The nanobody in this run covered a patch on a 2Fe-2S iron-sulfur cluster binding domain-containing protein from Bdellovibrio, made up of a short helix and the loops around it. All structures were computed, and each change in binding reflects how a structure prediction model scored that variant's interface, not a measurement.

Target sequence: MKVCYILNGQKTEVQAEEGHTLLDTALIAKIPAPYSCMEGSCGSCEAVIEEGRTSEDQENTQIVRTCQALPKSEFVVVNYDKGLQKKICI

Starting nanobody: QVQLQESGGGLVQAGGSLRLSCAASGYTGSILQHGWYRQAPGKEREFVAAIYSNGYAAYADSVKGRFTISRDNAKNTVYLQMNSLKPEDTAVYYCAARLDGRTSFQYWGQGTQVTVSS

The two are predicted to dock like this:
């Protein structure tokens, strides 16, 4: 089971363990994924799931809280550059 | 059934240091992550630091460079070294543990008070 992380324009593929959240897998691999509360009560760990399935998938959005989401397909693409937690200069 | 006991809190002047300890007992499975949270009166509990079973440590931005989380597996003890303490660090500090396969911390200590005077 593999996860591809997109962060700051960089793509990194990581071997994921089923018991680890998308955020856990990123941090263990030293990818500087965003977080704040570490318990799912904030939006800092949000990302867009561009491919694959997670335990936190919702019908009307591709956005999941990666601190709460487990990978549920053989390949998952997690885009932190499109997450709500990213500051965007408008 | 994991039981966590914090110690090492106290009163310290700004700029000083403290080391908190969290002794863990009653393990029946693999701990993925230990963490420290803190709560000041009238404020929400906030994340401070966490350490994964492989040794990777994560920190809140407000404590990066000042606090260090570490683990002694032989003693089943997690430490929080707090340097360059500020009055804003005043809070009750809670140790927490998250088992492998869980998405949140299941086990919490009773807390230890840290007070930083100006």
């Amino acid at each position: 089971m593999k996860v591809c992380y997109i962060l700051n324009g960089q793509k990194t593929e990581v071997q994921a363990e089923e018991g680890h959240t998308l955020l856990d897998t990123a941090l263990i691999a030293k990818i500087p994924a965003p977080y704040s509360c570490m318990e799912g009560s904030c939006g800092s760990c949000e990302a867009v799931i561009e491919e694959g399935r997670t335990s936190e998938d919702q019908e009307n959005t591709q956005i999941v809280r990666t601190c709460q989401a487990l990978p549920k397909s053989e390949f998952v693409v997690v885009n932190y550059d499109k997450g709500l937690q990213k500051k965007i200069c408008i | 059934q994991v039981q966590l006991q914090e110690s090492g809190g106290g009163l310290v002047q700004a700029g000083g240091s403290l080391r908190l300890s969290c002794a863990a007992s009653g393990y029946t499975g693999s701990i993925l992550q230990h963490g420290w949270y803190r709560q000041a009166p009238g404020k929400e509990r906030e994340f401070v630091a966490a350490i994964y079973s492989n040794g990777y440590a994560a920190y809140a931005d407000s404590v990066k460079g000042r606090f260090t989380i570490s683990r002694d597996n032989a003693k089943n003890t997690v430490y929080l070294q707090m340097n360059s303490l500020k009055p804003e660090d005043t809070a009750v500090y809670y140790c927490a543990a998250r088992l492998d396969g869980r998405t949140s911390f299941q086990y919490w200590g009773q807390g230890t008070q840290v007070t930083v005077s100006s």

Residues are numbered sequentially along each chain, not by an antibody scheme. The target's helix presented Asp24, Leu27 and Ile28, which the binder approached with Tyr52 and Tyr56 of CDR2 and Arg98 of CDR3. The binder's framework residues Tyr37, Arg45 and Phe47 met the target loop running from Tyr35 to Glu39, while Leu32 and Thr103 lay against target His20 and Gln68, respectively.

The first candidate put isoleucine in place of Arg98 in CDR3, and computed binding went down. The arginine had formed a salt bridge with target Asp24, and without it the model could not place the binder reliably. Isoleucine has neither the charge nor the reach to pair with that carboxylate, which probably explains the loss.

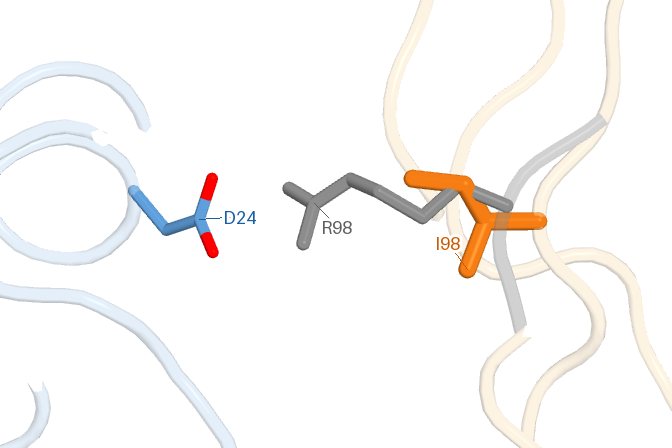
Isoleucine in place of Arg98 near target Asp24, overlaid on the earlier pose, with the old side chain gray, the new one orange and target residues blue. In every panel, a dashed line is a polar contact in that particular model; some don't hold up in repeat predictions, and the text doesn't count them.

Leucine in place of Gln33, in CDR1, was favored by the calculation and became the best design so far. Both residues only grazed target Met38, so no new contact accounted for the gain. A nonpolar side chain may simply have been more comfortable than an amide beside the methionine.

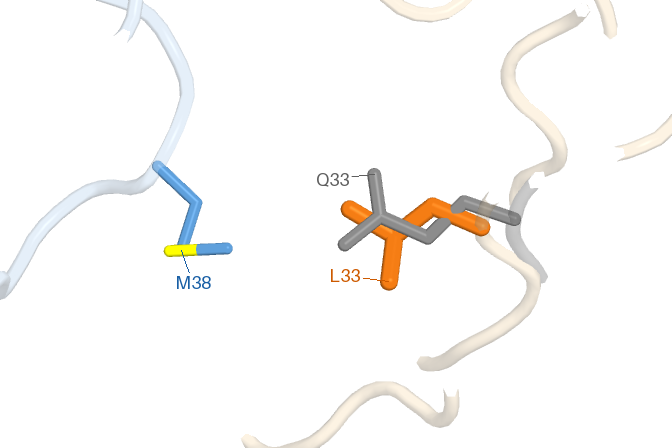
Leucine in place of Gln33, with target Met38.

The next candidate combined histidine in place of Tyr56 with proline in place of Asp100, and scored about level, so neither was kept. Histidine retained the tyrosine's contact with target Lys30 but not with Leu27. Proline, in CDR3, brushed target Gly19, giving up the aspartate's hydrogen bond to His20 but also removing a negative charge near Glu17. Losses and gains may have cancelled.

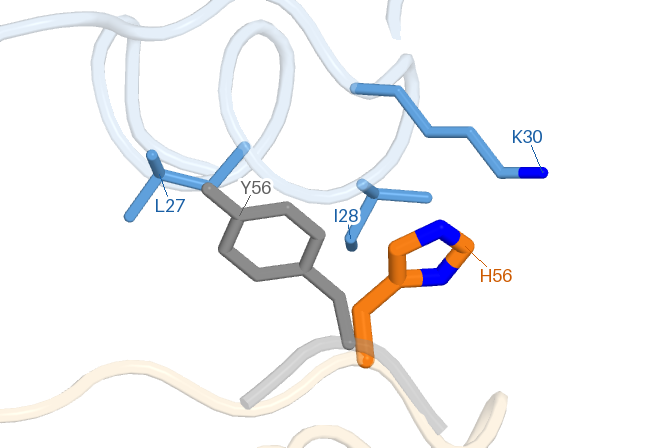
Histidine in place of Tyr56, with target Leu27, Ile28 and Lys30.

With leucine in place of Tyr59, in CDR2, computed binding was essentially unchanged, and the tyrosine stayed. This position hydrogen-bonded to target Tyr35 through its own backbone, which leucine did equally well. The ring appeared dispensable.

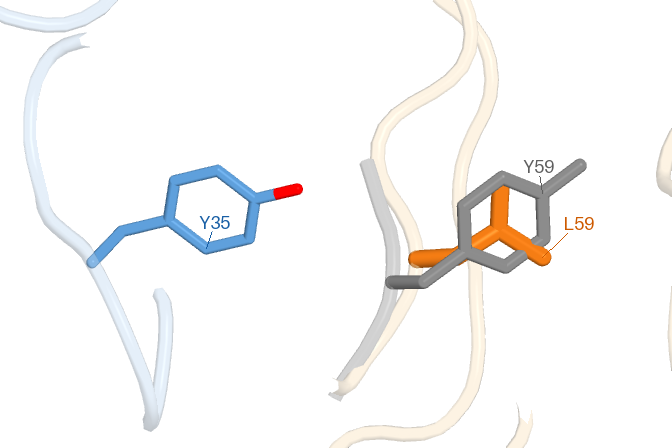
Leucine in place of Tyr59, with target Tyr35.

Glycine in place of Leu33 was strongly disfavored by the calculation. The leucine had made only glancing contact with target Met38, yet the variant had no dependable pose. Since glycine removes the side chain and frees the backbone, I suspect position 33 helped hold CDR1 in shape.

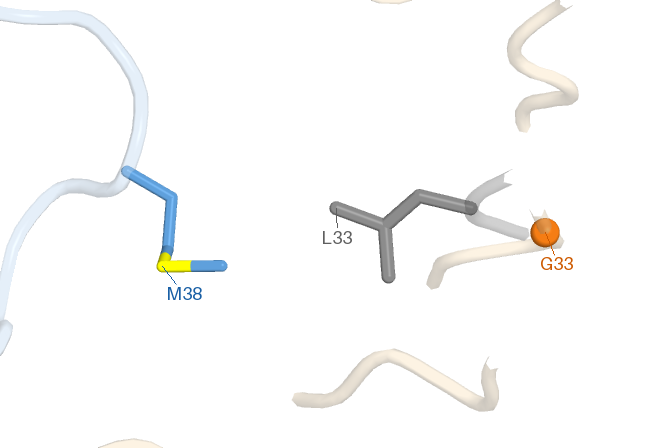
Glycine in place of Leu33, with target Met38.

Aspartate in place of Leu33, together with aspartate in place of Tyr59, sent computed binding sharply down. The model no longer settled on a complex in which to follow the contacts with target Met38 and Tyr35. Carboxylates are costly to shield from water and may have suited these partly nonpolar surroundings poorly, though either change could have been responsible.

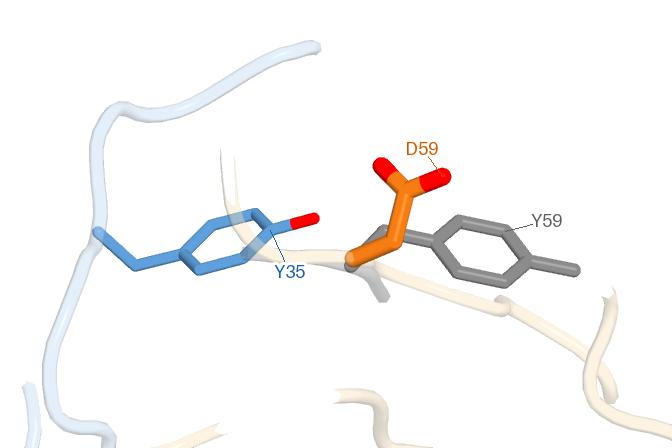
Aspartate in place of Tyr59 near target Tyr35, overlaid on the earlier pose.

Arginine in place of Asp100 was neither superior nor inferior by the score, and was not adopted. It turned the like-charge approach to target Glu17 into a salt bridge, but lost the hydrogen bond to His20. An ion pair at the edge of an interface competes with water, which may be why the trade brought nothing.

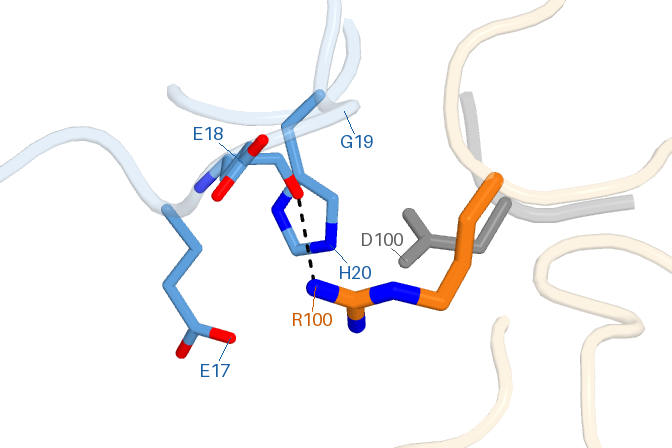
Arginine in place of Asp100, with target Glu17, Glu18, Gly19 and His20.

A candidate with lysine in place of Leu32 and phenylalanine in place of Tyr56 was inferior by the score. In CDR1, Leu32 had rested against target His20 and Asp24, whereas lysine scarcely reached His20. Phenylalanine kept target Leu27 but lost Lys30, and the binder's Asp100 lost both its bond to His20 and its proximity to Glu17. Thinner packing at either changed site could have caused the decline.

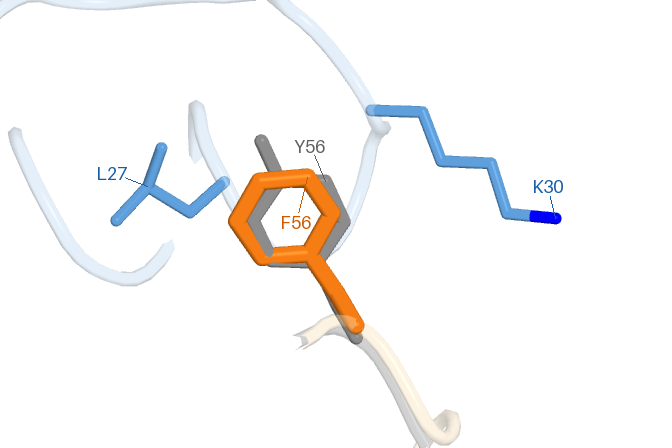
Phenylalanine in place of Tyr56, with target Leu27 and Lys30.

Computed binding fell steeply with histidine in place of Tyr52. This CDR2 tyrosine had hydrogen-bonded to target Asp24 while lying against Asp24, Leu27 and Ile28. The variant could not be docked with confidence, suggesting that the shorter, more polar ring could not do both jobs.

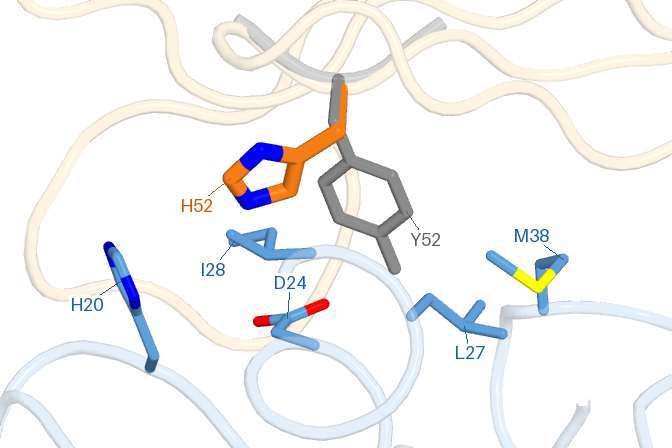
Histidine in place of Tyr52, overlaid on the earlier pose, with target His20, Asp24, Leu27, Ile28 and Met38.

Tyrosine in place of Leu32, paired with valine in place of Arg98, was heavily disfavored. No reliable pose emerged. Valine could not maintain the salt bridge to target Asp24, echoing the earlier isoleucine, but the larger ring where leucine had met His20 and Asp24 may also have contributed.

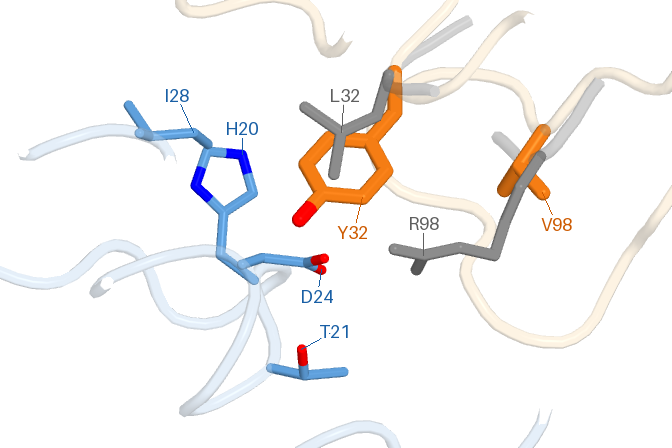
Tyrosine in place of Leu32 and valine in place of Arg98, overlaid on the earlier pose, with target His20, Thr21, Asp24 and Ile28.

Arginine in place of Tyr52 was far inferior by the score. In principle it could have paired with target Asp24, but the binder's placement became uncertain. A flexible, charged chain was presumably a poor substitute for a flat ring over Leu27 and Ile28, especially with the binder's Arg98 already serving that aspartate.

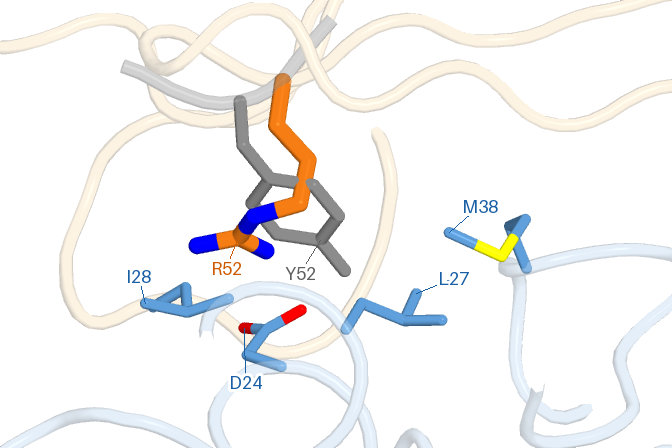
Arginine in place of Tyr52, with target Asp24, Leu27, Ile28 and Met38.

Isoleucine in place of Leu32 and methionine in place of Tyr52 together lowered computed binding. Again the pose was poorly defined. Methionine is hydrophobic but cannot supply tyrosine's hydrogen bond to target Asp24, and isoleucine branches closer to the backbone than leucine, which could have altered the fit against His20. Their effects could not be separated.

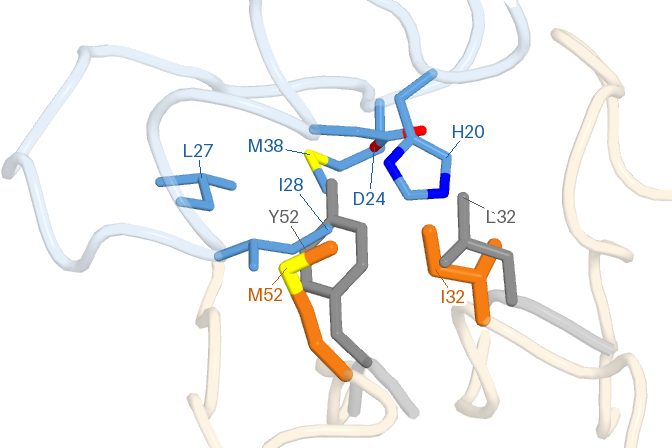
Methionine in place of Tyr52 and isoleucine in place of Leu32, with target His20, Asp24, Leu27, Ile28 and Met38.

Valine in place of Tyr56 raised computed binding, and joined Leu33 in the best design so far. The tyrosine had lain across target Leu27 and Lys30, while valine sat against Ile28 instead. The binder's Asn54 lost a hydrogen bond to the Ile28 backbone, so the compact hydrophobic fit was apparently worth more than the contacts surrendered.

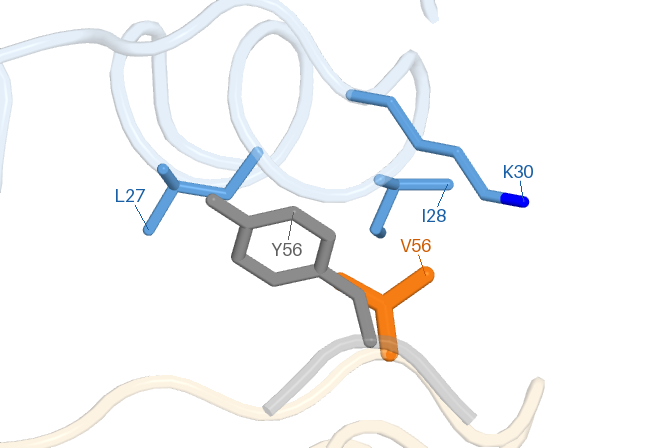
Valine in place of Tyr56, with target Leu27, Ile28 and Lys30.

The calculation favored valine in place of Ala58 combined with tyrosine in place of Gly101, and both were carried forward. In CDR2, valine kept the alanine's contact with target Tyr35 and extended to Leu27. In CDR3, tyrosine preserved the main-chain hydrogen bond with target Gly19 and added packing against Glu18 and Gly19. The binder's Asp100 lost its bond to His20, and Thr103 its contact with Thr21. Both changes covered more surface, so either might have produced the gain.

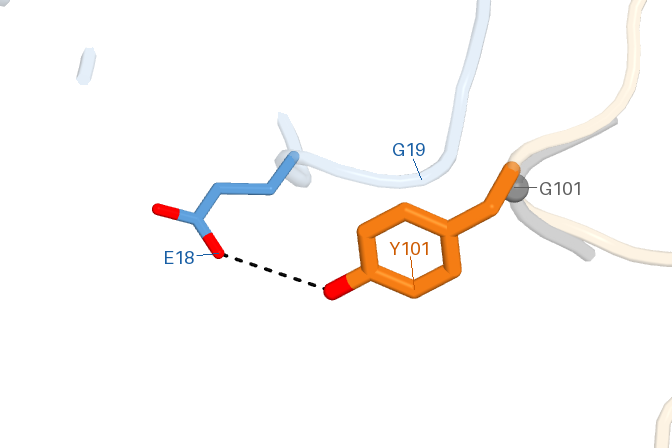
Tyrosine in place of Gly101, with target Glu18 and Gly19.

Tyrosine in place of Leu32, this time alone, drove computed binding far down. Locally it looked attractive, keeping target His20 and Asp24, reaching Ile28 and hydrogen-bonding to Asp24. However, the binder's Tyr101 shifted onto His20, losing its packing on Glu18 and its main-chain bond with Gly19. The larger ring seems to have gained its contacts at CDR3's expense.

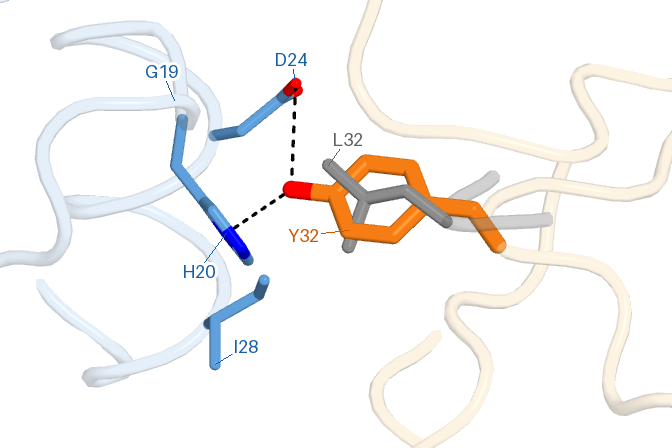
Tyrosine in place of Leu32, with target Gly19, His20, Asp24 and Ile28.

A candidate carrying tyrosine in place of Arg102 and tyrosine in place of Phe105 was markedly inferior by the score. The original CDR3 residues had only skimmed target Thr21 and Met38, respectively, and neither replacement made a consistent contact. The binder's Tyr101 lost its hold on Glu18 and Gly19, while Asp100 returned to His20 and the like-charged Glu17. This suggested that one or both original residues had supported the loop's conformation.

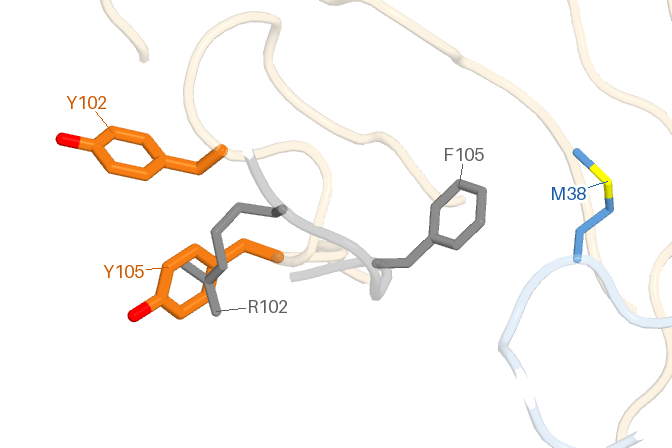
Tyrosines in place of Arg102 and Phe105, with target Met38.

Threonine in place of His34 left computed binding about where it was, and was not retained. Neither side chain at this CDR1 position engaged the target consistently, in keeping with the indifferent result.

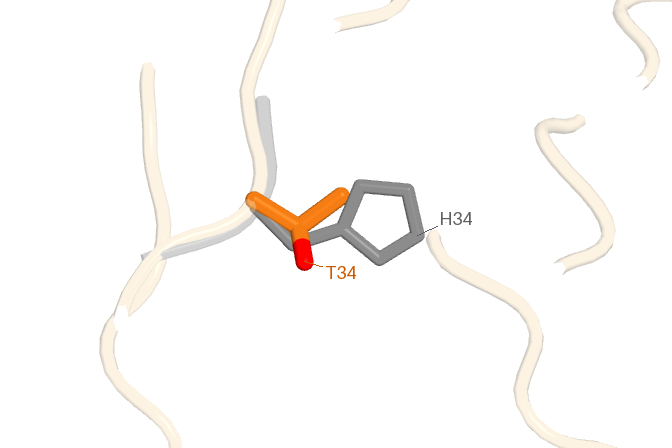
Threonine in place of His34, with no target residue close enough to be drawn.

Threonine in place of Asn54, with glutamate in place of Asp100, was superior by the score and gave a new best design so far. In CDR2, asparagine had by now only brushed target Ile28, whereas threonine packed against it, plausibly helped by its methyl group. Glutamate lightly touched target His20 as well as Gly19. The threonine offered the clearer explanation, but neither change was tested alone.

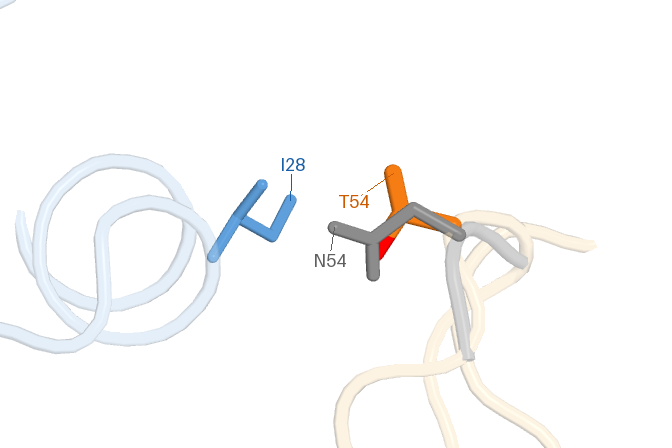
Threonine in place of Asn54, with target Ile28.

Valine in place of Leu32 together with leucine in place of Val56 was disfavored by the calculation. The shorter residue at 32 kept target His20 but lost Asp24. The longer one at 56 left Ile28 for Leu27 and Lys30, while the binder's Val58 lost Leu27 and Glu100 settled against Gly19. Although both changes preserved hydrophobicity, side-chain length appeared to matter at one or both sites.

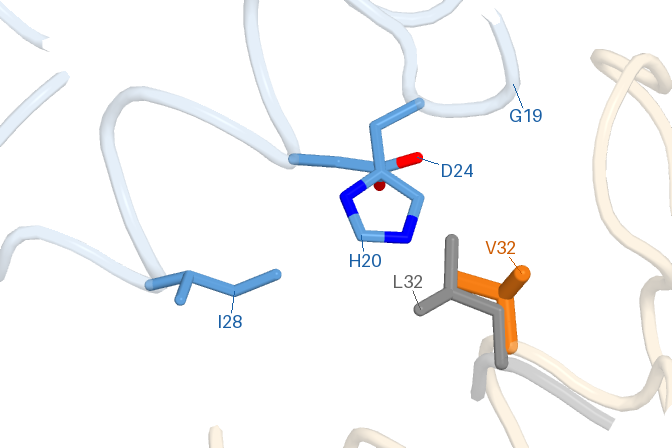
Valine in place of Leu32, with target Gly19, His20, Asp24 and Ile28.

The best design overall therefore carried Leu33, Thr54, Val56, Val58, Glu100 and Tyr101. It was far superior to the start by the score, although its predicted interface was only moderately confident.

Final nanobody: QVQLQESGGGLVQAGGSLRLSCAASGYTGSILLHGWYRQAPGKEREFVAAIYSTGVAVYADSVKGRFTISRDNAKNTVYLQMNSLKPEDTAVYYCAARLEYRTSFQYWGQGTQVTVSS

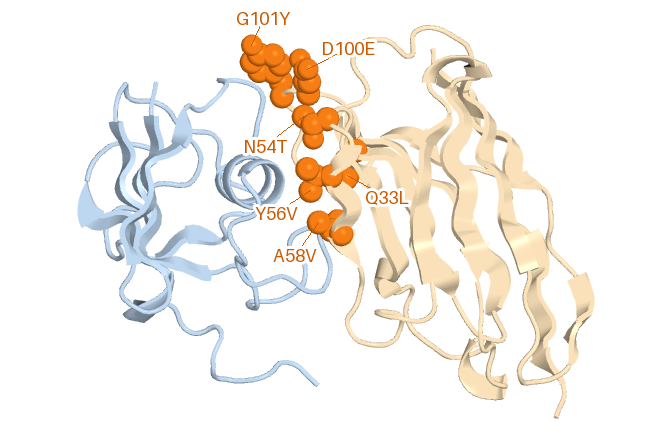
The final complex, with the target pale blue, the binder pale orange and side chains that differ from the start as orange spheres.

The predictions favored a binder built around the target's helix. Target Asp24 was best served by the positive charge of Arg98 and the hydroxyl of Tyr52, whose ring also covered Leu27 and Ile28. Compact, branched side chains suited that hydrophobic patch, most clearly Val56, with Thr54 and Val58 each supported only as part of a pair. Leucine was preferred at 32, against target His20 and Asp24, and at 33, near Met38. Around this core, the favored design kept Tyr101 on target Glu18 and Gly19, Thr103 on Gln68, and the backbone of residue 59 on Tyr35. Its framework Tyr37, Arg45 and Phe47 held the target's Tyr35 to Glu39 loop, though they were never varied.

Binder positions 34 and 100 appeared tolerant, and 59 accepted leucine. The predictions argued against replacing Tyr52 or Arg98, putting a bulky ring at 32, removing the side chain at 33, introducing aspartates at 33 and 59 together, or changing 102 and 105 together to tyrosine. Extra contacts were not enough when they came with CDR3 losing its grip on the target's Gly19 loop.